# Binder design against Deinococcus anthranilate phosphoribosyltransferase

Target sequence: MTRTVPTPTDLLRSALLGQRLTQTESERLFTAMIAGEFTEGQMAGLLIAMKTRGETAEELAGAALAYRAACLPFPEQPRPIADSVGTGGDMAGTINISTAAALVASSLGVPVAKHGNRSVSSRTGSADLAEALGIPTRLSTAEAARQLAEHDFCYIFATQYHPAVGRIMPLRRALAVPTLLNFLGPLLNPARPTRQLLGVARAEVAPLLAQTLAHLGATRALVVHGSGLDEIALHGPTQVYEVFEDDRIEHYTLTPADLGLQDRPLSALVGGEAHENARMIREVLEGRGAEAHREAIAAATGALLYLMGAGTIRRGVEQAMEHLLSGRAAEHVERLKTSVQTEADA

Starting binder: GGERWFHDGVENDFEREERKSKEVLVALLKKAAKMSPKVQKKADELYIEIQKLVDNAEYGGYTSEQQDETFKKVRAILRELRREIEEDARS

Computed backbone of the complex, before any changes:
Amino acid sequence: MTRTVPTPTDLLRSALLGQRLTQTESERLFTAMIAGEFTEGQMAGLLIAMKTRGETAEELAGAALAYRAACLPFPEQPRPIADSVGTGGDMAGTINISTAAALVASSLGVPVAKHGNRSVSSRTGSADLAEALGIPTRLSTAEAARQLAEHDFCYIFATQYHPAVGRIMPLRRALAVPTLLNFLGPLLNPARPTRQLLGVARAEVAPLLAQTLAHLGATRALVVHGSGLDEIALHGPTQVYEVFEDDRIEHYTLTPADLGLQDRPLSALVGGEAHENARMIREVLEGRGAEAHREAIAAATGALLYLMGAGTIRRGVEQAMEHLLSGRAAEHVERLKTSVQTEADA
Amino acid sequence: GGERWFHDGVENDFEREERKSKEVLVALLKKAAKMSPKVQKKADELYIEIQKLVDNAEYGGYTSEQQDETFKKVRAILRELRREIEEDARS
């Protein structure tokens, strides 16, 4: 008598022996891991075996489904929600382009649930920037959903929603190399965005994440790598993997000229601490600031507008540039700040 | 970018070395921002080549010969960048 469905222990053994798992098998295996069914040695063995053999998109999609099921829920959204997010790790220290772009797209009527985290050892994470701009990062789920419904923006603080991640942190610290855990985060937004600009710092990982999004299904995404950045670049070409709702993936290259923008040196985008970045971004939102800052933010904003139906990425960038020069994005950020203060005073 | 995923803010040894390399690159880019377009372009080229080395260190794919060739490119760019910085300082 033989079973036709492998147990989590069977799947662990298969993975440790170098076998590739289907999406469903990976989901079951990571669900068991999250439930505490494996020792630290077994979990370390799994992560390293998958890394050395090379993780597949099906395996990453299964892991993402397991961690999505373990996150604290966010209310179902009646309309497409966007996110602008990156893997991090590009080592450039640029201003917070993706967070600024999320705010600008929101000021143009795109509902954005910005998933992000805080930095403790580097200059600025998305949470640090949002707080320096006066935008709340720790609203209750009900408050965040209301802000999103009323103002087309909310911040989704990763540590508030992902309790399962805490149990694997000692293991992640003990491992001296990156594993699939290093790029799952962008896939785990509890608001379940169906329109995503996803920056990837490692060029080889970009097609893997695009394929993973296709396996997760029913989404439009641009997975981008910009000449070393996890952003659309102004200093060189950007590789784009466009994911369609029918799960097709198209790969192409964009230059600044393709977007109607100037080539800008990377040094023109280097920022500082959260307060300094907030000042520079606020100037851009007010219709002022450095041209390179405006153009970098417009490129990312235009990509979000394209995903929401703007026709082409270039047309989205043109709309973003016009809006930034008007200064109206700054008024939107002021409304986001005061919406929280009003509720707190109740 | 700037996010840290699956992270409690406590660095392992690999992440610490990555942060130290980032600090050097950021300092270089900040200095280049105050210099000529030629220096700025060379700094961009250096950044791009260093990111290729980081990709290989994390995910492999280079033979020893390919890694050596990329390292030679980085050294050549560094020598040229030093010359451009010296020339810019004299003008």

All structures and binding effects described here were computed by a prediction model, not measured in a laboratory.

## The helices and the N-terminal loop

The change p.Glu58Leu, in the binder's second helix, was expected to leave binding about the same. Leucine stayed against target Pro178 but gave up the salt bridge to target Arg202 and a hydrogen bond to target Lys51, suggesting that both were dispensable. The starting design remained the current lead.

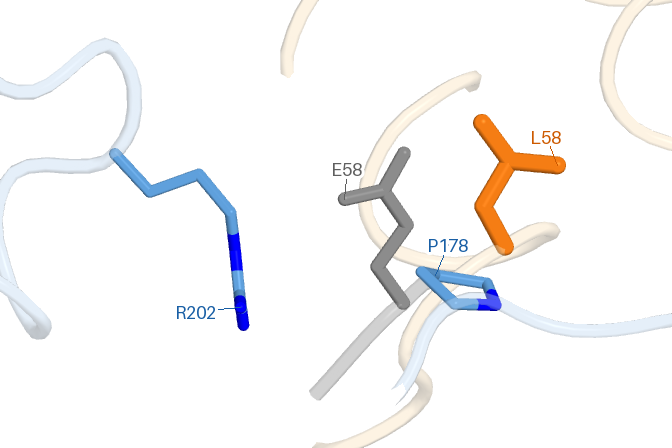
The p.Glu58Leu change near target Pro178 and Arg202, with the old side chain gray, the new one orange and target residues blue. Each close-up shows one of several predicted models, with close polar atoms joined by dashes; the text counts only contacts that most of the models share.

With p.Glu18Asn, p.Ala32Leu and p.Tyr47His, the variant was expected to be a much weaker binder. In the first helix, Asn18 lost the salt bridge to target Arg202, and Leu32 found no lasting contact. In the second, Tyr47 had hydrogen-bonded to the backbone of target Asp90 and Gly228; the shorter histidine bonded to target Ala92 instead. Losing tyrosine's reach may have mattered, but no change was tested alone.

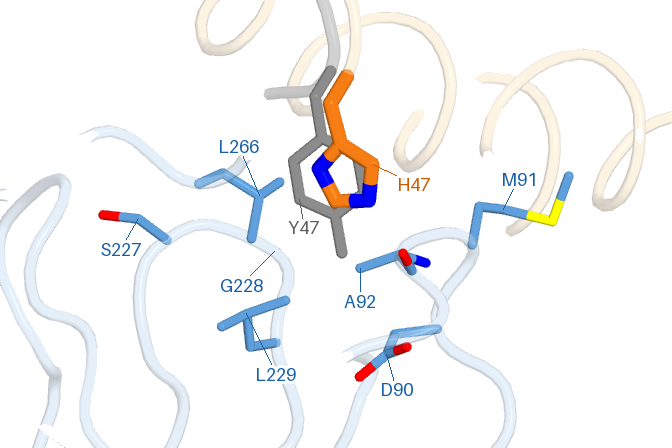
The p.Tyr47His change among target Asp90, Ala92, Gly228 and Leu266.

A much weaker binder was also predicted for p.Arg4Lys, p.Phe14Ile and p.Glu15Lys. In the binder's N-terminal loop, Lys4 lost a backbone hydrogen bond to target Asn117. In the first helix, Ile14 no longer reached target Pro178, and Lys15 broke the salt bridge to target Arg172. Reversing a charge beside that arginine was one plausible cause.

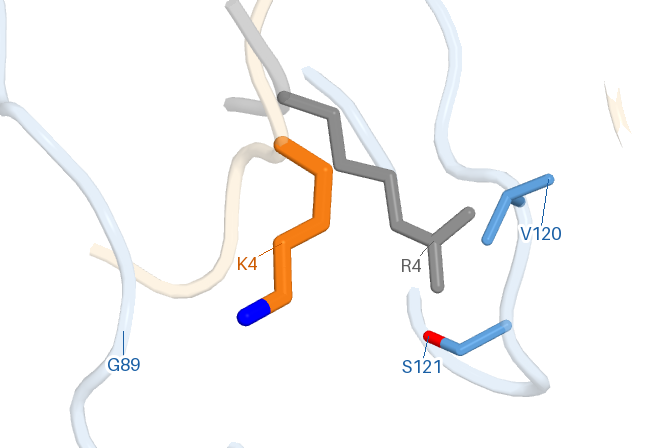
The p.Arg4Lys change near target Gly89, Val120 and Ser121.

## The first helix at target Met91

Predicted binding was essentially unchanged by p.Lys22Asn. Asparagine rested against target Met91 as lysine had, so this contact apparently needed neither a long side chain nor a positive charge.

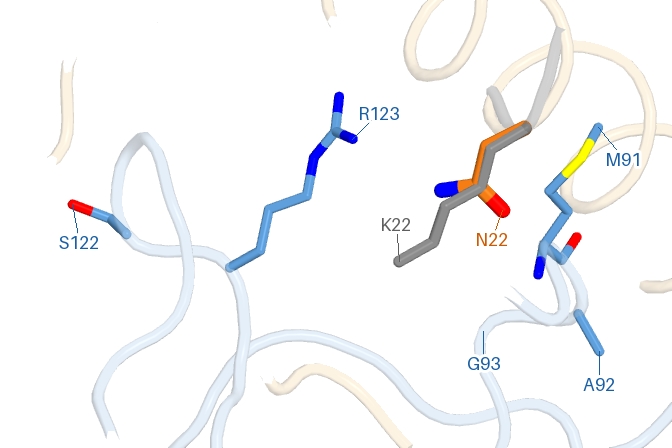
The p.Lys22Asn change beside target Met91, Ala92 and Gly93.

At the same position, p.Lys22Trp was expected to make a weaker binder. Tryptophan also lay against target Met91, but the second helix lost contacts, from binder Asp44 to target His235 and from binder Ile48 to target Ser227. The bulky ring may have disturbed how the helices sat.

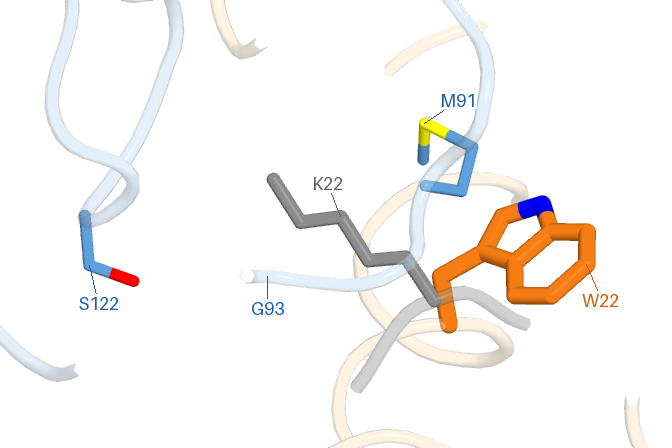
The p.Lys22Trp change beside target Met91, Gly93 and Ser122.

## The hydrophobic pocket and the helix edges

The variant combining p.Phe6Leu, p.Ser21Thr and p.Gln40Leu was expected to be a far weaker binder. Phe6, in the loop, had filled a largely hydrophobic target pocket including Tyr67, Val165, Ile168, Met169, Leu181, Leu184 and Leu188; leucine reached only part of it. On the helices, Thr21 moved against target Met91, and Leu40 kept the contact with target Pro265. The cost could not be assigned to one change.

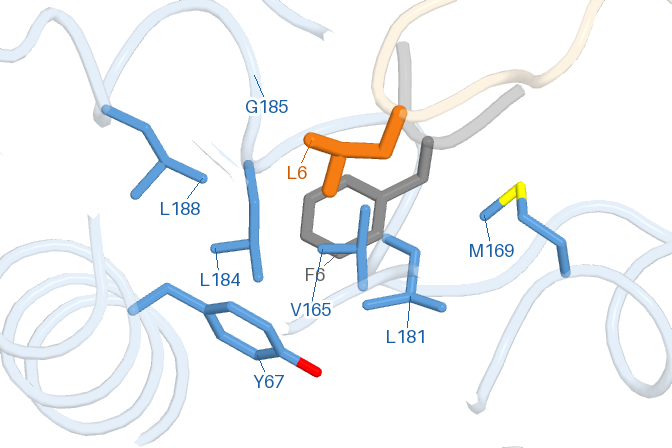
The p.Phe6Leu change among target Tyr67, Val165, Leu181 and Leu184.

Together, p.Glu11Asp, p.Glu15His and p.Ala33Leu gave a much weaker predicted binder. The model could not place it reliably, so its new contacts were unknown. Previously, binder Glu11 had grazed target Ser121, Glu15 had paired with target Arg172, and Ala33 had sat against target Ser267. A lost charge pair or crowding by leucine could have contributed.

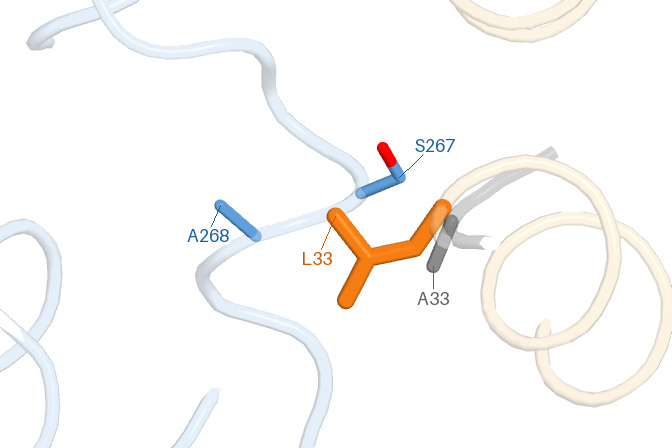
The p.Ala33Leu change near target Ser267 and Ala268.

## Polar contacts of the loop and second helix

With p.Glu3Gln, the variant was expected to bind about as well as the current lead. Glutamate had hydrogen-bonded to target Asn117 and Ser126, whereas the neutral glutamine lay against target Ser119. A new backbone hydrogen bond from binder Gly2 to target Gly89 may have compensated. Binder Phe6 also shifted from target Tyr67 and Ile168 toward His162.

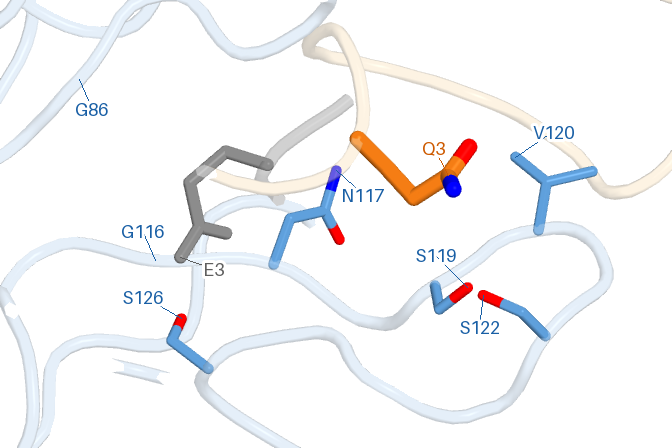
The p.Glu3Gln change near target Asn117, Ser119 and Ser126.

The second-helix changes p.Tyr47Lys, p.Gln51His and p.Val54Ser were expected to yield a far weaker binder. No dependable binding arrangement emerged. Binder Tyr47 and Gln51 had both hydrogen-bonded to the backbone of target Asp90 and lain against target Gly228, while Val54 had touched target Arg202. Replacing all three probably dismantled a closely fitted patch.

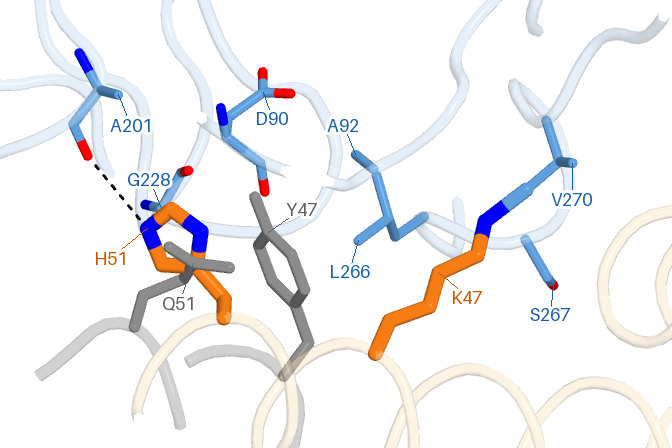
The p.Tyr47Lys and p.Gln51His changes near target Asp90, Ala92, Gly228 and Leu266.

## The N-terminal loop and its surroundings

Little difference in binding was predicted for p.Gly1Ala. Glycine's backbone had hydrogen-bonded to target Asp230 and Glu231, while alanine simply rested against Glu231. The tip of the chain seemed to tolerate a methyl group.

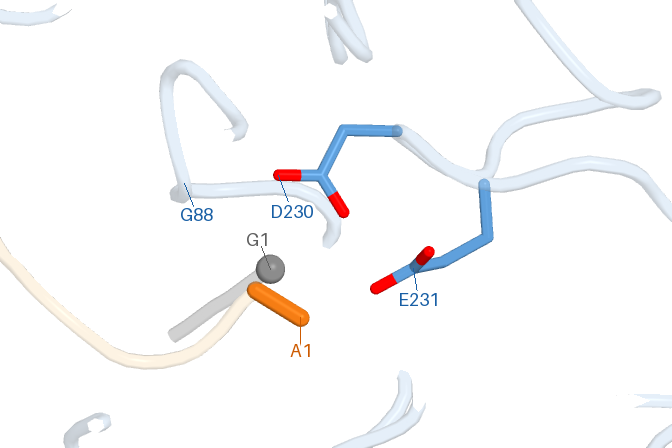
The p.Gly1Ala change near target Gly88, Asp230 and Glu231.

The single change p.Glu11Arg was expected to produce a much weaker binder. Glutamate had only brushed target Ser121, whereas arginine hydrogen-bonded to the backbone of target Arg172 and lay against target Arg173. Those new contacts did not explain the decline, though placing a positive charge beside these arginines might. Binder Phe6 shifted too, but a similar shift had been harmless with p.Glu3Gln.

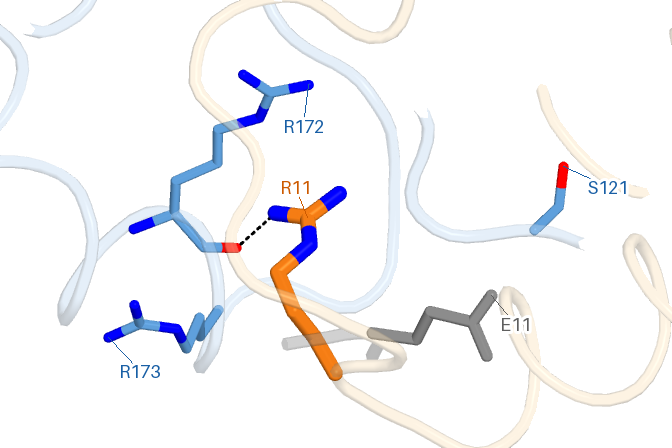
The p.Glu11Arg change near target Ser121, Arg172 and Arg173.

For p.Glu3Ile, p.Asn12Phe and p.Ala33Ile, the expectation was a far weaker binder. Its position on the target was uncertain. Hydrophobic side chains could not reproduce the hydrogen bonds from binder Glu3 to target Ser126 or from Asn12 to the backbone of target Leu175, and Ile33 added bulk where alanine had met target Ser267. Their separate effects remained unresolved.

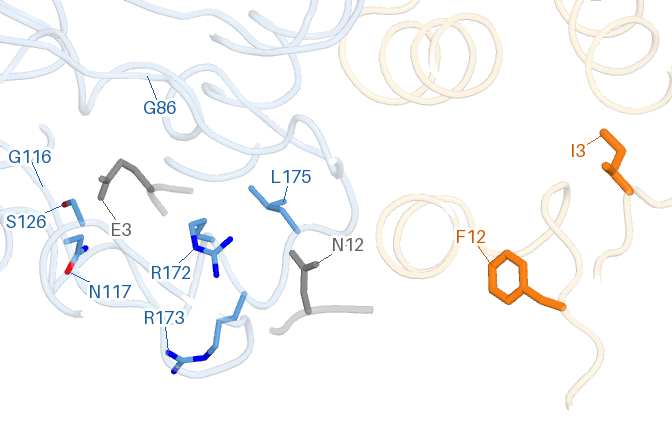
The p.Glu3Ile and p.Asn12Phe changes, laid onto the earlier design's pose, near target Asn117, Ser126, Arg173 and Leu175.

The variant with p.Phe6Val, p.Phe14Trp and p.Glu58Gln was expected to be a comparable binder to the current lead. Val6 largely vacated the hydrophobic pocket, while Trp14 kept target Ala176 and Pro178 and added Val177 and Asn182. Gln58, like leucine earlier, lost the salt bridge to target Arg202. The larger ring at position 14 may have offset the emptier pocket; either way, Phe6 was not indispensable here.

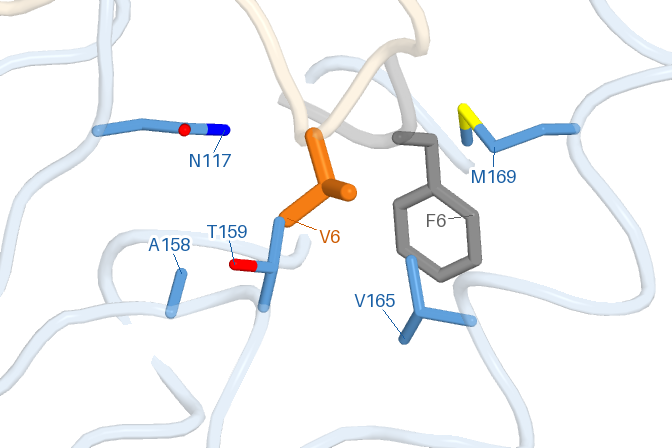
The p.Phe6Val change, with the old binder laid onto the new pose, near target Asn117, Ala158, Val165 and Met169.

## The helices around target Ser227 and Arg202

With p.Ile48Glu, the variant was expected to be a stronger binder. Isoleucine had touched target Ser227 and His235, and glutamate kept only Ser227. Along the same helix, binder Gln51 gained a hydrogen bond to the backbone of target Gly89, and Val54 met target Met91. A polar side chain may have suited this polar patch better, although its own contacts did not account for the gain. This variant became the current lead.

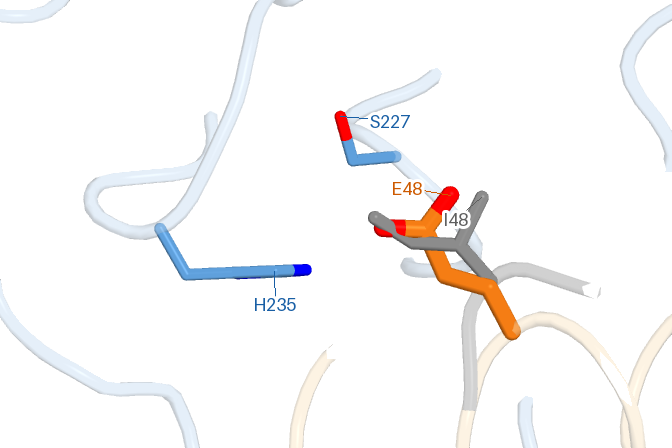
The p.Ile48Glu change beside target Ser227 and His235.

Adding p.Glu18Arg, p.Ser21Ala and p.Tyr59Phe to that lead gave a stronger predicted binder. Glu18 had by then lost its salt bridge and only lay against target Met91; arginine kept that contact and hydrogen-bonded to the backbone of target Gly89. Ala21 skimmed target Met91 as serine had, and Phe59 retained tyrosine's contacts with target Pro178, Phe183 and Arg202. Binder Gly1 and Gly2 also gained backbone hydrogen bonds to target Asp90 and Gly89, respectively. A firmer hold on this target loop was a plausible explanation, but no change was isolated. All three were carried forward.

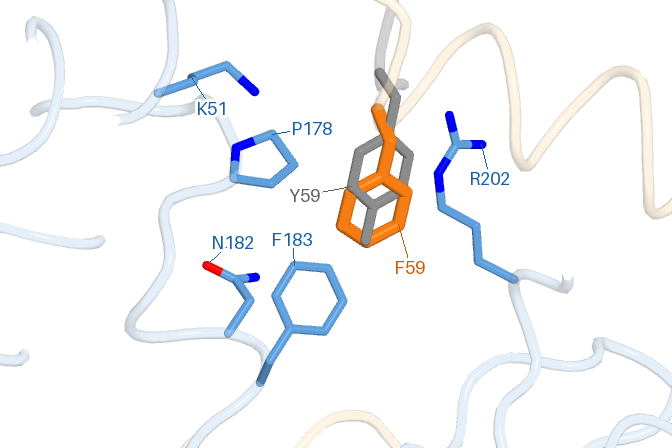
The p.Tyr59Phe change among target Pro178, Phe183 and Arg202.

## The resulting interface

The best design carried p.Glu18Arg, p.Ser21Ala, p.Ile48Glu and p.Tyr59Phe. It was expected to be a much stronger binder than the starting design, and its interface was modelled with confidence.

Final binder: GGERWFHDGVENDFERERRKAKEVLVALLKKAAKMSPKVQKKADELYEEIQKLVDNAEFGGYTSEQQDETFKKVRAILRELRREIEEDARS

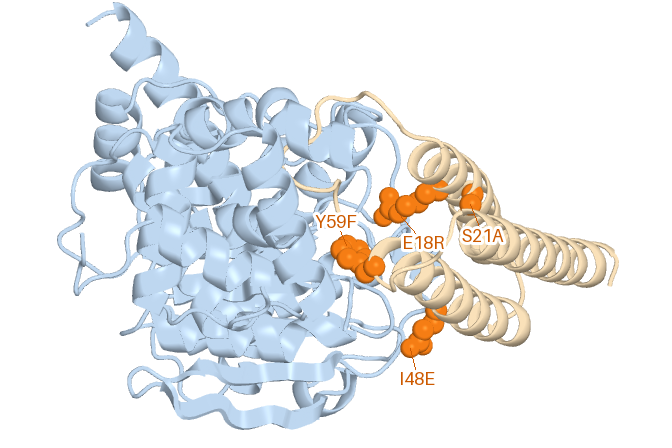
The whole final complex, with the target pale blue, the binder pale orange and side chains differing from the start as orange spheres.

The predictions favored aromatic side chains in the binder's loop. Trp5, never varied, lay among target Val85, His115 and Pro186, and Phe6 settled against target His162, Val165 and Leu188. Valine at position 6 was tolerated in a variant that also carried Trp14.

On the helices, they favored long side chains able to hydrogen-bond to the target's backbone: Arg18 at target Gly89, Tyr47 at target Asp90 and Gly228, and Gln51 at target Ala201 and Gly228. Binder Glu48 suited target Ser227, and Phe59 provided an aromatic face for target Pro178 and Phe183. Salt bridges joined binder Asp55 to target Arg202 and binder Lys52 to target Glu204, while position 58 needed no charge.

The clearest things to avoid were arginine at binder position 11 and tryptophan at 22. Replacing Glu15 or Tyr47, or enlarging Ala33, consistently accompanied much weaker predicted binding, though only in combined variants, so keeping them was the cautious choice.